Minibinder variants against a putative acetyltransferase

Target, a putative acetyltransferase from Pseudomonadota: MIHIRKSGRDDASALAAIWRDSVLATHDFLSRDDFIEIEKLVCEQYLLKAEIWVAVEDGRPVGFLGMTESHIDSLFIAPDQHGKGIGRQMIAHARALAGIPTVDVNEQNVQAVRFYRHMGFVETGRSPTDDQGRPYPLVHMRLGEQKPTDD

Starting binder: MTEAERIKAEALAGSYRFMRELKAIIESPDPTEEAKAAVRKTYEKLEEIVRQLKKHGELEDVKKWSNAYKLLLVIFIMRQLNNFYGGAAS

Predicted structure:
């Protein structure tokens, strides 16, 4: 049984592991030095100070959702916990918090675009990027008024 | 150089680099005004942080505002990482 609660300081290690495993499992666009610097900021600042909600199964964190007002800053599910509907439950929670949550997705992250569309998000615009390490091309999305369907 | 002076110098340099990136997004013709509004809010918070970093010289104050800069930066970074890696699986 999955339940969602606000994060506490004792969650930081588990959430860092979820983040690390998710980032390392899919891509290597970050240099090793950049990854180390970012990991430090994530552990020392983000996981301790941001508004973060945790999905818990059997007393163990399995995913997290970070929000700033109505915008989803982060949604990470432990890679070995995919396919269990955890993402859907986290989106339902974001809707309960914000009404109409928003999110941005890199247009090349086809899997995430598909996920958010399946959850009922609709595209509201796009932004370009350049090759100099500035933000990459993004699809801006917001949740529509329909509830997500269970699969 | 004192610890406070080193931390301030590093935080200001990082903040100015971050401001340049944000400004480039704001001044681009292609993002929606909604997208730009969020970036403008981040830019304004960073302007206040820079103002406070310049104002203070005591170690505790400089650390406080350096941490405020770092938190603002990491939220922006987490959004970018989420764009690439987040949103896993139903």
């Amino acid at each position: 049984m999955i339940h969602i609660r606000k994060s506490g300081r004792d969650d930081a290690s588990a959430l860092a592991a979820i983040w690390r495993d998710s980032v390392l499992a899919t891509h290597d666009f970050l240099s090793r030095d950049d990854f180390i610097e970012i990991e430090k900021l994530v552990c020392e600042q983000y996981l301790l100070k941001a508004e973060i909600w945790v999905a818990v199964e059997d007393g163990r964190p399995v995913g997290f959702l970070g929000m700033t007002e109505s915008h989803i800053d982060s949604l990470f599910i432990a890679p070995d916990q995919h396919g269990k509907g955890i993402g859907r439950q986290m989106i339902a929670h974001a809707r309960a918090l914000a009404g109409i949550p928003t999110v941005d997705v890199n247009e090349q992250n086809v899997q995430a675009v598909r996920f958010y569309r399946h959850m009922g998000f609709v595209e509201t615009g796009r932004s370009p990027t350049d090759d100099q390490g500035r933000p990459y091309p993004l699809v801006h999305m917001r949740l529509g008024e329909q509830k997500p369907t269970d699969d | 150089m004192t610890e406070a002076e080193r931390i301030k110098a590093e935080a200001l340099a990082g903040s100015y680099r971050f401001m340049r990136e944000l400004k480039a997004i704001i001044e681009s013709p292609d993002p929606t005004e909604e997208a730009k509004a969020a970036v403008r809010k981040t830019y304004e918070k960073l302007e206040e942080i820079v103002r406070q970093l310049k104002k203070h010289g005591e170690l505790e104050d400089v650390k406080k505002w350096s941490n405020a800069y770092k938190l603002l930066l990491v939220i922006f970074i987490m959004r970018q990482l989420n764009n690439f890696y987040g949103g896993a699986a139903s």

All structures and binding effects here were predicted by a model, and experiments might show something different.

Candidate 1. The edit was Val74Leu. Between this variant and the starting design, which served as the reference, the better predicted binder was the reference, by far. In binder helix 3, Val74 had rested against target Leu41, Val42 and Tyr46. Leucine traded Val42 for target Gln45, while binder Asn67 and Lys70 lost their contacts with that target helix. The longer side chain probably crowded a closely fitted patch.

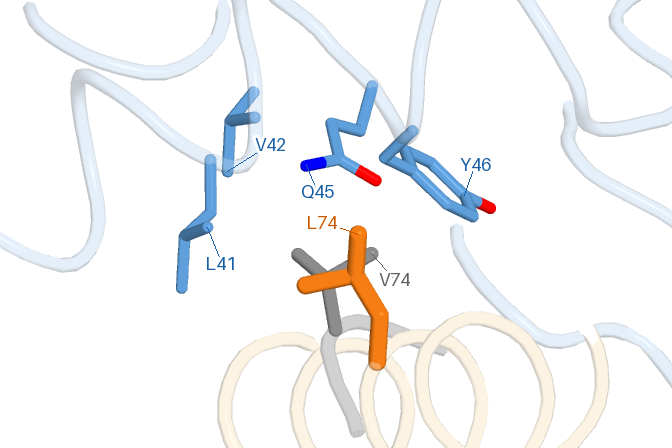
Val74Leu beside target Leu41, Val42, Gln45 and Tyr46, with the old side chain gray, the new one orange and target residues blue. Dashes in these pictures mark polar contacts in a single prediction; the discussion ignores those that don't recur across predictions.

Candidate 2. Met78Trp and Ala89His together sent predicted binding sharply downward. Binder Met78, in helix 3, had lain among target Trp19, Tyr46, Phe64 and Phe76, and Ala89 in the binder's tail had touched target His82. The variant could not be placed reliably. A rigid indole may not fit an aromatic pocket that accepts flexible methionine, though neither edit was tried alone.

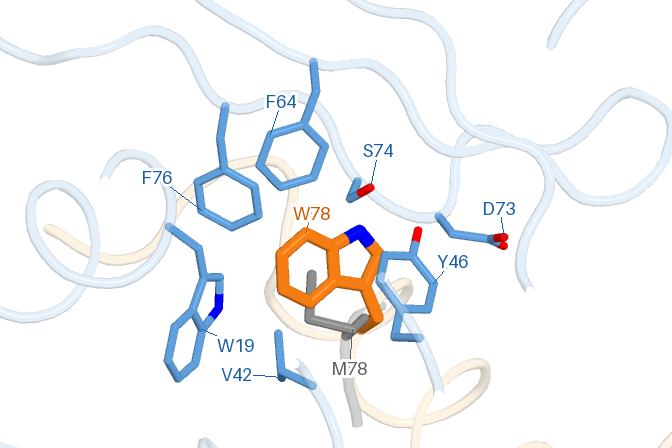
Met78Trp, laid onto the reference pose, with target Trp19, Val42, Tyr46, Phe64 and Phe76.

Candidate 3. Arg79Val with Asn82Ile was annotated as strongly affinity-reducing in the model. In binder helix 3, Arg79 had formed a salt bridge with target Asp73, and Asn82 a hydrogen bond to the backbone of target Leu75. No dependable bound structure emerged. Hydrocarbon side chains can supply neither interaction, so either edit could have caused the loss.

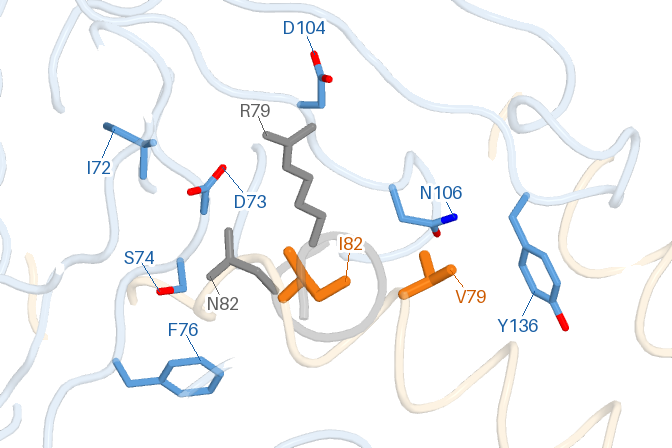
Arg79Val and Asn82Ile with target Ile72, Asp73, Ser74 and Phe76.

Candidate 4. With Asn82Trp and Asn83Lys, the binder was predicted to hold the target much more loosely. Trp82 still touched target Asp73 and Ser74 but lacked the hydrogen bond to target Leu75. Lys83 only grazed target Asn109, whereas Asn83 had bonded through its backbone to target Asn106 and Asn109. The binder also shifted, suggesting too little room for this larger pair.

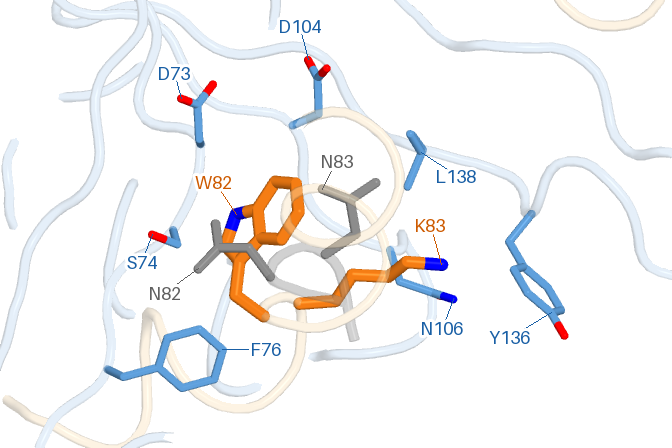
Asn82Trp and Asn83Lys with target Asp73, Ser74, Phe76, Asp104 and Asn106.

Candidate 5. Variant Asn83Ala showed a gain in predicted affinity and became the reference. Alanine gave up contact with target Asp104 and Leu138, but stayed against target Val105 and kept the backbone hydrogen bonds to target Asn106 and Asn109. This position seemed to work mainly through its backbone, which a small, helix-favoring residue could present without burying a polar amide.

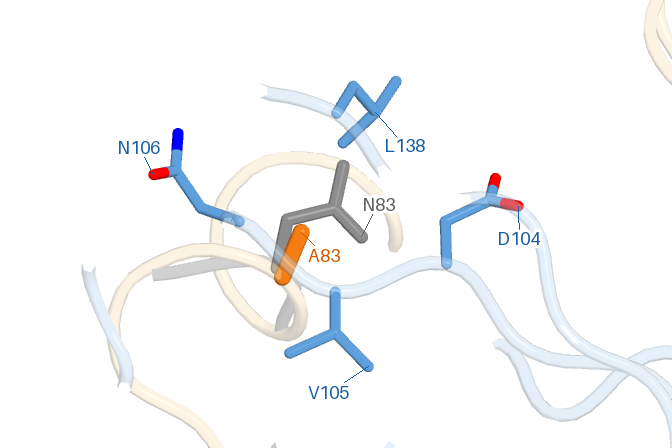
Asn83Ala with target Asp104, Val105, Asn106 and Leu138.

Candidate 6. Of the reference and the Phe84Gln variant, neither was the clearly better predicted binder, and the reference stayed. Near the end of binder helix 3, the ring's contacts with target Phe29 and Asn106 disappeared, while the backbone hydrogen bond to target Asn109 survived. The ring appeared dispensable, although new contacts from binder Ser90 may have compensated.

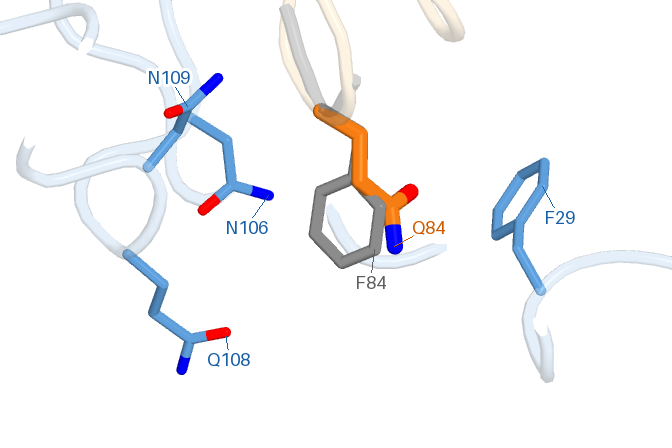
Phe84Gln with target Phe29, Asn106, Gln108 and Asn109.

Candidate 7. For Glu34Arg, Leu81Lys and Ala88Arg, the direction of computed binding was steeply downward. Binder Glu34 had paired with target Arg142, binder Leu81 had touched target Trp19, and binder Ala88 had met target Phe115. The variant's placement was uncertain. Reversing a paired charge and putting charges at nonpolar contacts were both plausible costs, but could not be separated.

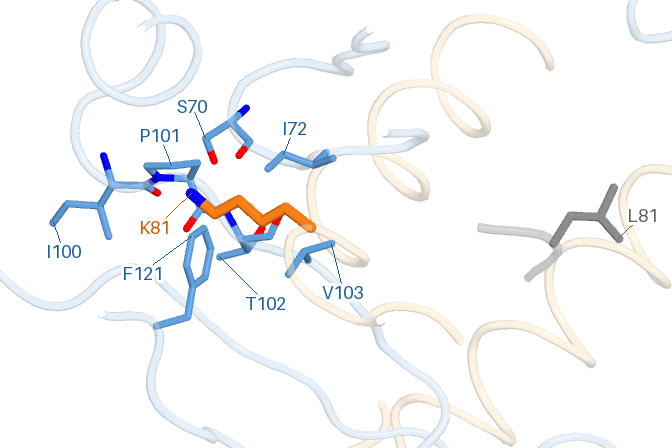
Leu81Lys, overlaid on the reference pose, with target Ser70, Ile72, Ile100, Val103 and Phe121.

Candidate 8. Asp30Asn was annotated as about affinity-neutral in the prediction and was not kept. This binder loop residue brushed target Arg126 as aspartate, and target Arg126 and Pro128 as asparagine. At such a glancing contact, the negative charge apparently mattered little.

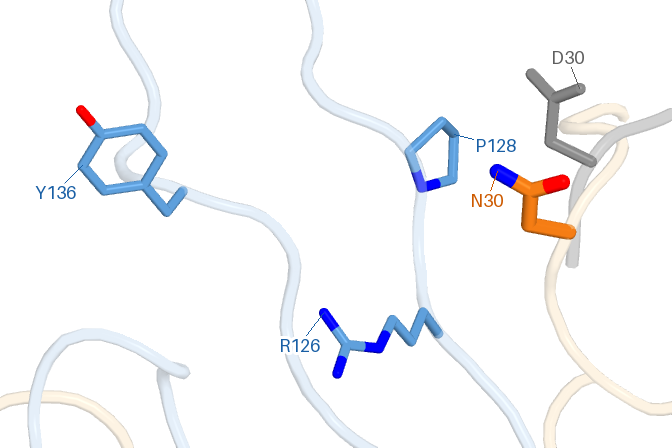
Asp30Asn with target Arg126, Pro128 and Tyr136.

Candidate 9. With Ile25Leu and Phe84Arg, the binder was expected to bind more tightly, and both edits entered the reference. Position 25, in binder helix 1, had no persistent target contact before or after. Arg84 kept the backbone bond to target Asn109 and lost the ring's packing against target Phe29 and Asn106. The contacts did not explain the gain, and neither edit could be credited alone.

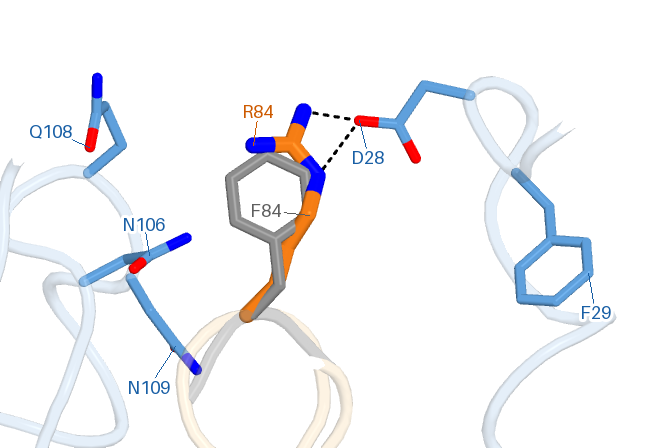
Phe84Arg with target Asp28, Phe29, Asn106 and Asn109.

Candidate 10. The variant carrying Ala38Arg and Val39His showed a large loss in modelled affinity. Neither original residue, both in binder helix 2, had consistently touched the target, and the variant had no trustworthy docked position. The contacts therefore offered no explanation.

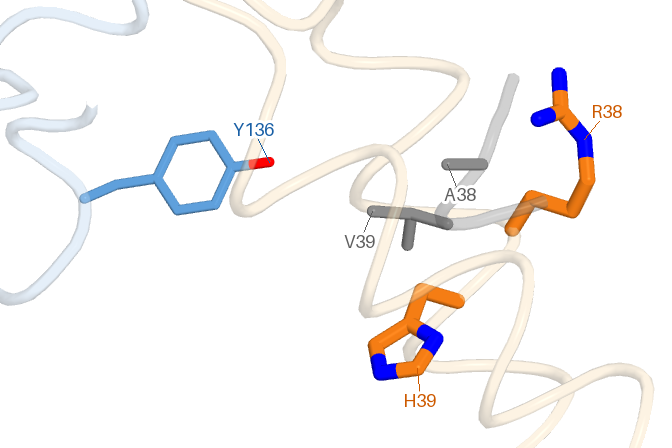
Ala38Arg and Val39His, laid onto the reference pose, with target Tyr136.

Candidate 11. The edits were Ala38Arg and Tyr85Asn. Of the two designs, the reference was much the better predicted binder. Binder Tyr85 had lain against target Val23, Thr26 and Phe29 and hydrogen-bonded to target Asp28. Asn85 instead engaged target Leu75, Phe76 and Asn109, while Arg38 found no lasting partner. The binder moved, and its Lys41 lost a salt bridge to target Glu69. That displacement may have been the cost.

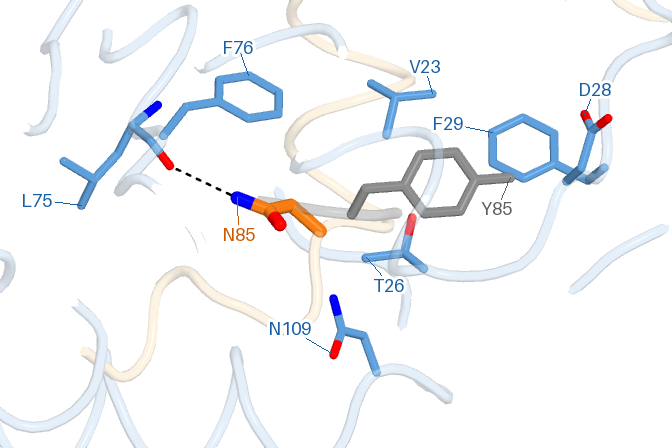
Tyr85Asn with target Val23, Thr26, Asp28, Phe29, Leu75 and Phe76.

Candidate 12. Val39His, Ile49Val and Tyr85Asn moved predicted binding upward, and all three were carried forward. His39 gained a hydrogen bond to target Asp131, Asn85 again engaged target Leu75, Phe76 and Asn109, and Val49 in helix 2 made no regular target contact. His39 and Asn85 had each fared badly alongside Arg38, so their effects appeared to depend on the accompanying edits.

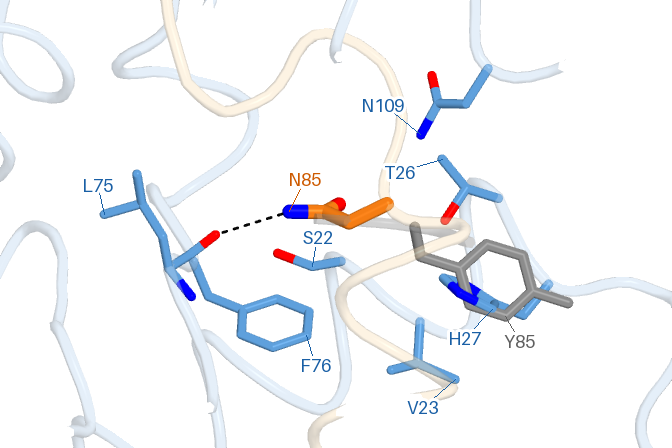
Tyr85Asn with target Val23, Thr26, Leu75, Phe76 and Asn109.

Candidate 13. The set Asp30Phe, Ala38Arg and Arg84Lys was annotated as affinity-enhancing in the model and became the reference. Phe30 extended the loop's contact from target Pro128 to Ser127. Arg38 now hydrogen-bonded to target His71 and formed a salt bridge with target Asp104. Lys84 lay against target Asp28, without Arg84's close approach to the like-charged target Arg134. Better charge matching may have helped, even though binder His39 and Asn85 lost earlier hydrogen bonds. The preceding edits, perhaps Ile49Val, may have let Arg38 fit, but no variant isolated this.

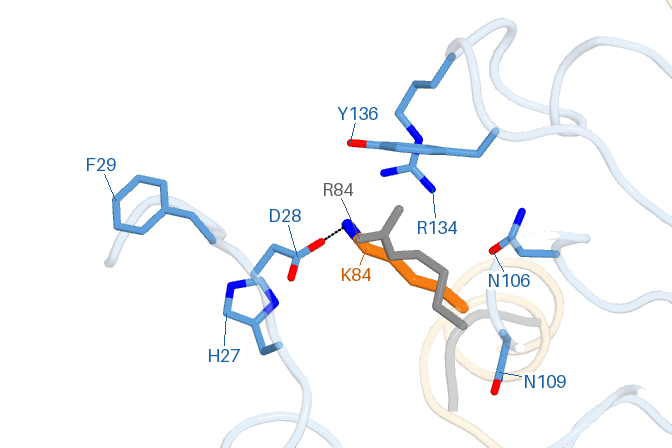
Arg84Lys with target His27, Asp28, Phe29, Asn106, Asn109 and Arg134.

Candidate 14. With Phe30Tyr, Lys70Leu and Asn85Met, the design was predicted to bind much like the reference, which stayed. Tyr30 and Leu70 kept their predecessors' partners, suggesting that packing mattered more there than a hydroxyl or a charge. Met85 gave up a hydrogen bond to target Thr26 and added contact with target Val23, Phe29 and Phe76, possibly an even trade.

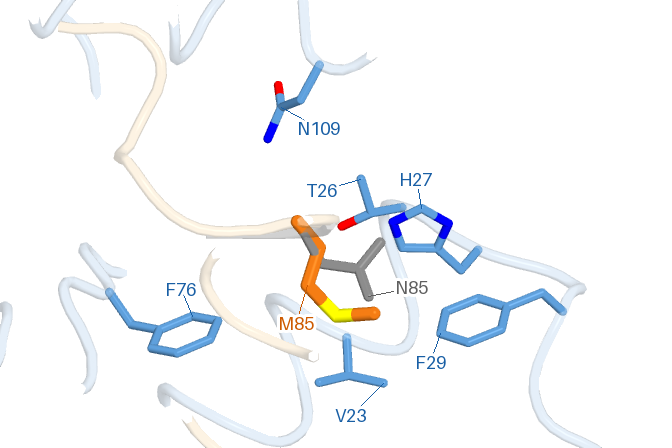
Asn85Met with target Val23, Thr26, Phe29 and Phe76.

Candidate 15. The variant with Arg38Asp, Asn85Asp and Ser90Asp showed a loss in computed affinity. Asp38 lost arginine's links to target His71 and Asp104. Asp85 kept the hydrogen bond to target Thr26, and binder position 90 remained only lightly engaged. Replacing a positive partner of the acidic target Asp104 seemed the likeliest cause, although three negative charges arrived together.

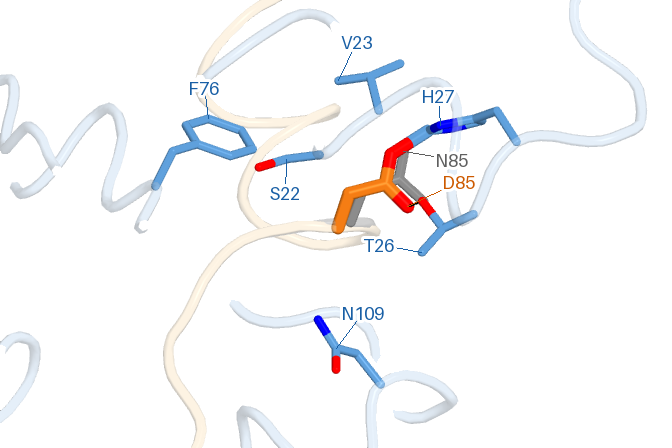
Asn85Asp with target Ser22, Val23, Thr26 and His27.

Candidate 16. Between the reference and the Ile75Thr variant, the prediction favored neither, and isoleucine was retained. In binder helix 3, threonine preserved the contact with target Tyr46 and added one with target Asp73. A smaller, more polar branched side chain apparently sufficed here.

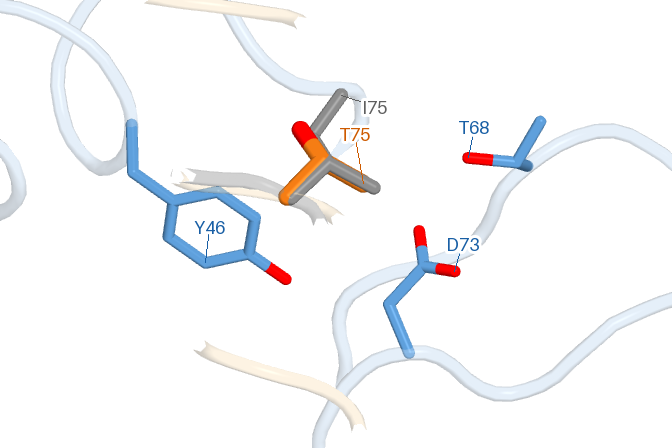
Ile75Thr with target Tyr46, Thr68 and Asp73.

Candidate 17. Glu34Asp, Asn85His and Ala89Arg moved predicted binding in no clear direction and were not kept. The shorter Asp34 had only faint contact with target Thr102. His85 retained the bond to target Thr26 and reached target Val23 and Asp28, while Arg89 added hydrogen bonds to target His82 and Gln111. The contacts did not explain why these additions brought no net gain.

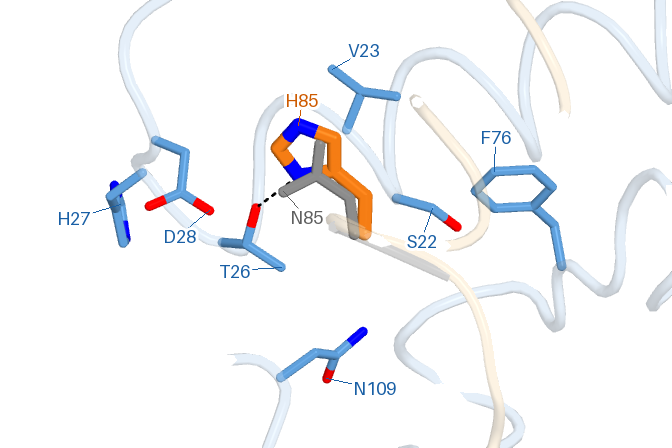
Asn85His with target Val23, Thr26, His27 and Asp28.

The best design overall was candidate 13, predicted to bind far better than the start, with a confidently modelled interface. Relative to the start it carried Ile25Leu, Asp30Phe, Ala38Arg, Val39His, Ile49Val, Asn83Ala, Phe84Lys and Tyr85Asn.

Final binder: MTEAERIKAEALAGSYRFMRELKALIESPFPTEEAKARHRKTYEKLEEVVRQLKKHGELEDVKKWSNAYKLLLVIFIMRQLNAKNGGAAS

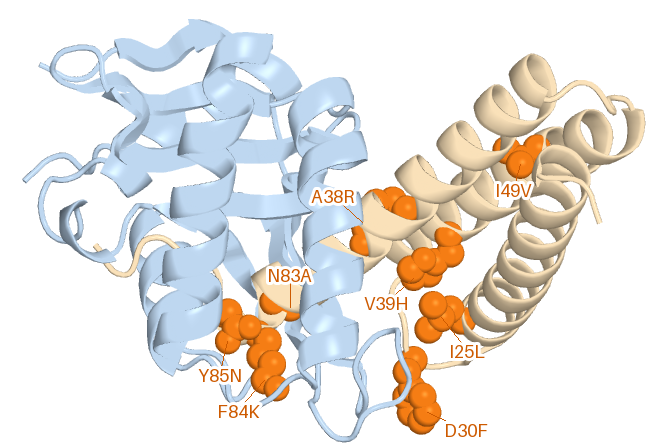
The final complex, with the target pale blue, the binder pale orange and side chains that differ from the start as orange spheres.

The predictions favored an interface carried by binder helix 3. Its nonpolar contacts were a compact Val74 against target Leu41, Val42 and Tyr46, a flexible Met78 in the aromatic pocket, and Leu81 on target Trp19. Its polar contacts included Arg79 with target Asp73 and Asn82 with the backbone of target Leu75. A small residue at binder position 83, preserving the backbone bonds to target Asn106 and Asn109, was the only gain traced to a single edit. Outside that helix, the favored combination put an aromatic residue at binder position 30 against target Pro128 and arginine at binder position 38 beside target Asp104, although that salt bridge formed only in the later sequence background.

Binder positions 70, 75, 84 and 85 accepted varied chemistry in at least some backgrounds. The predictions argued against leucine at binder position 74. With less certainty, because those edits came in groups, they also disfavored bulky residues at binder positions 78, 82 and 83, loss of the polar groups at 79 and 82, a charge at 81 and an acid at 38.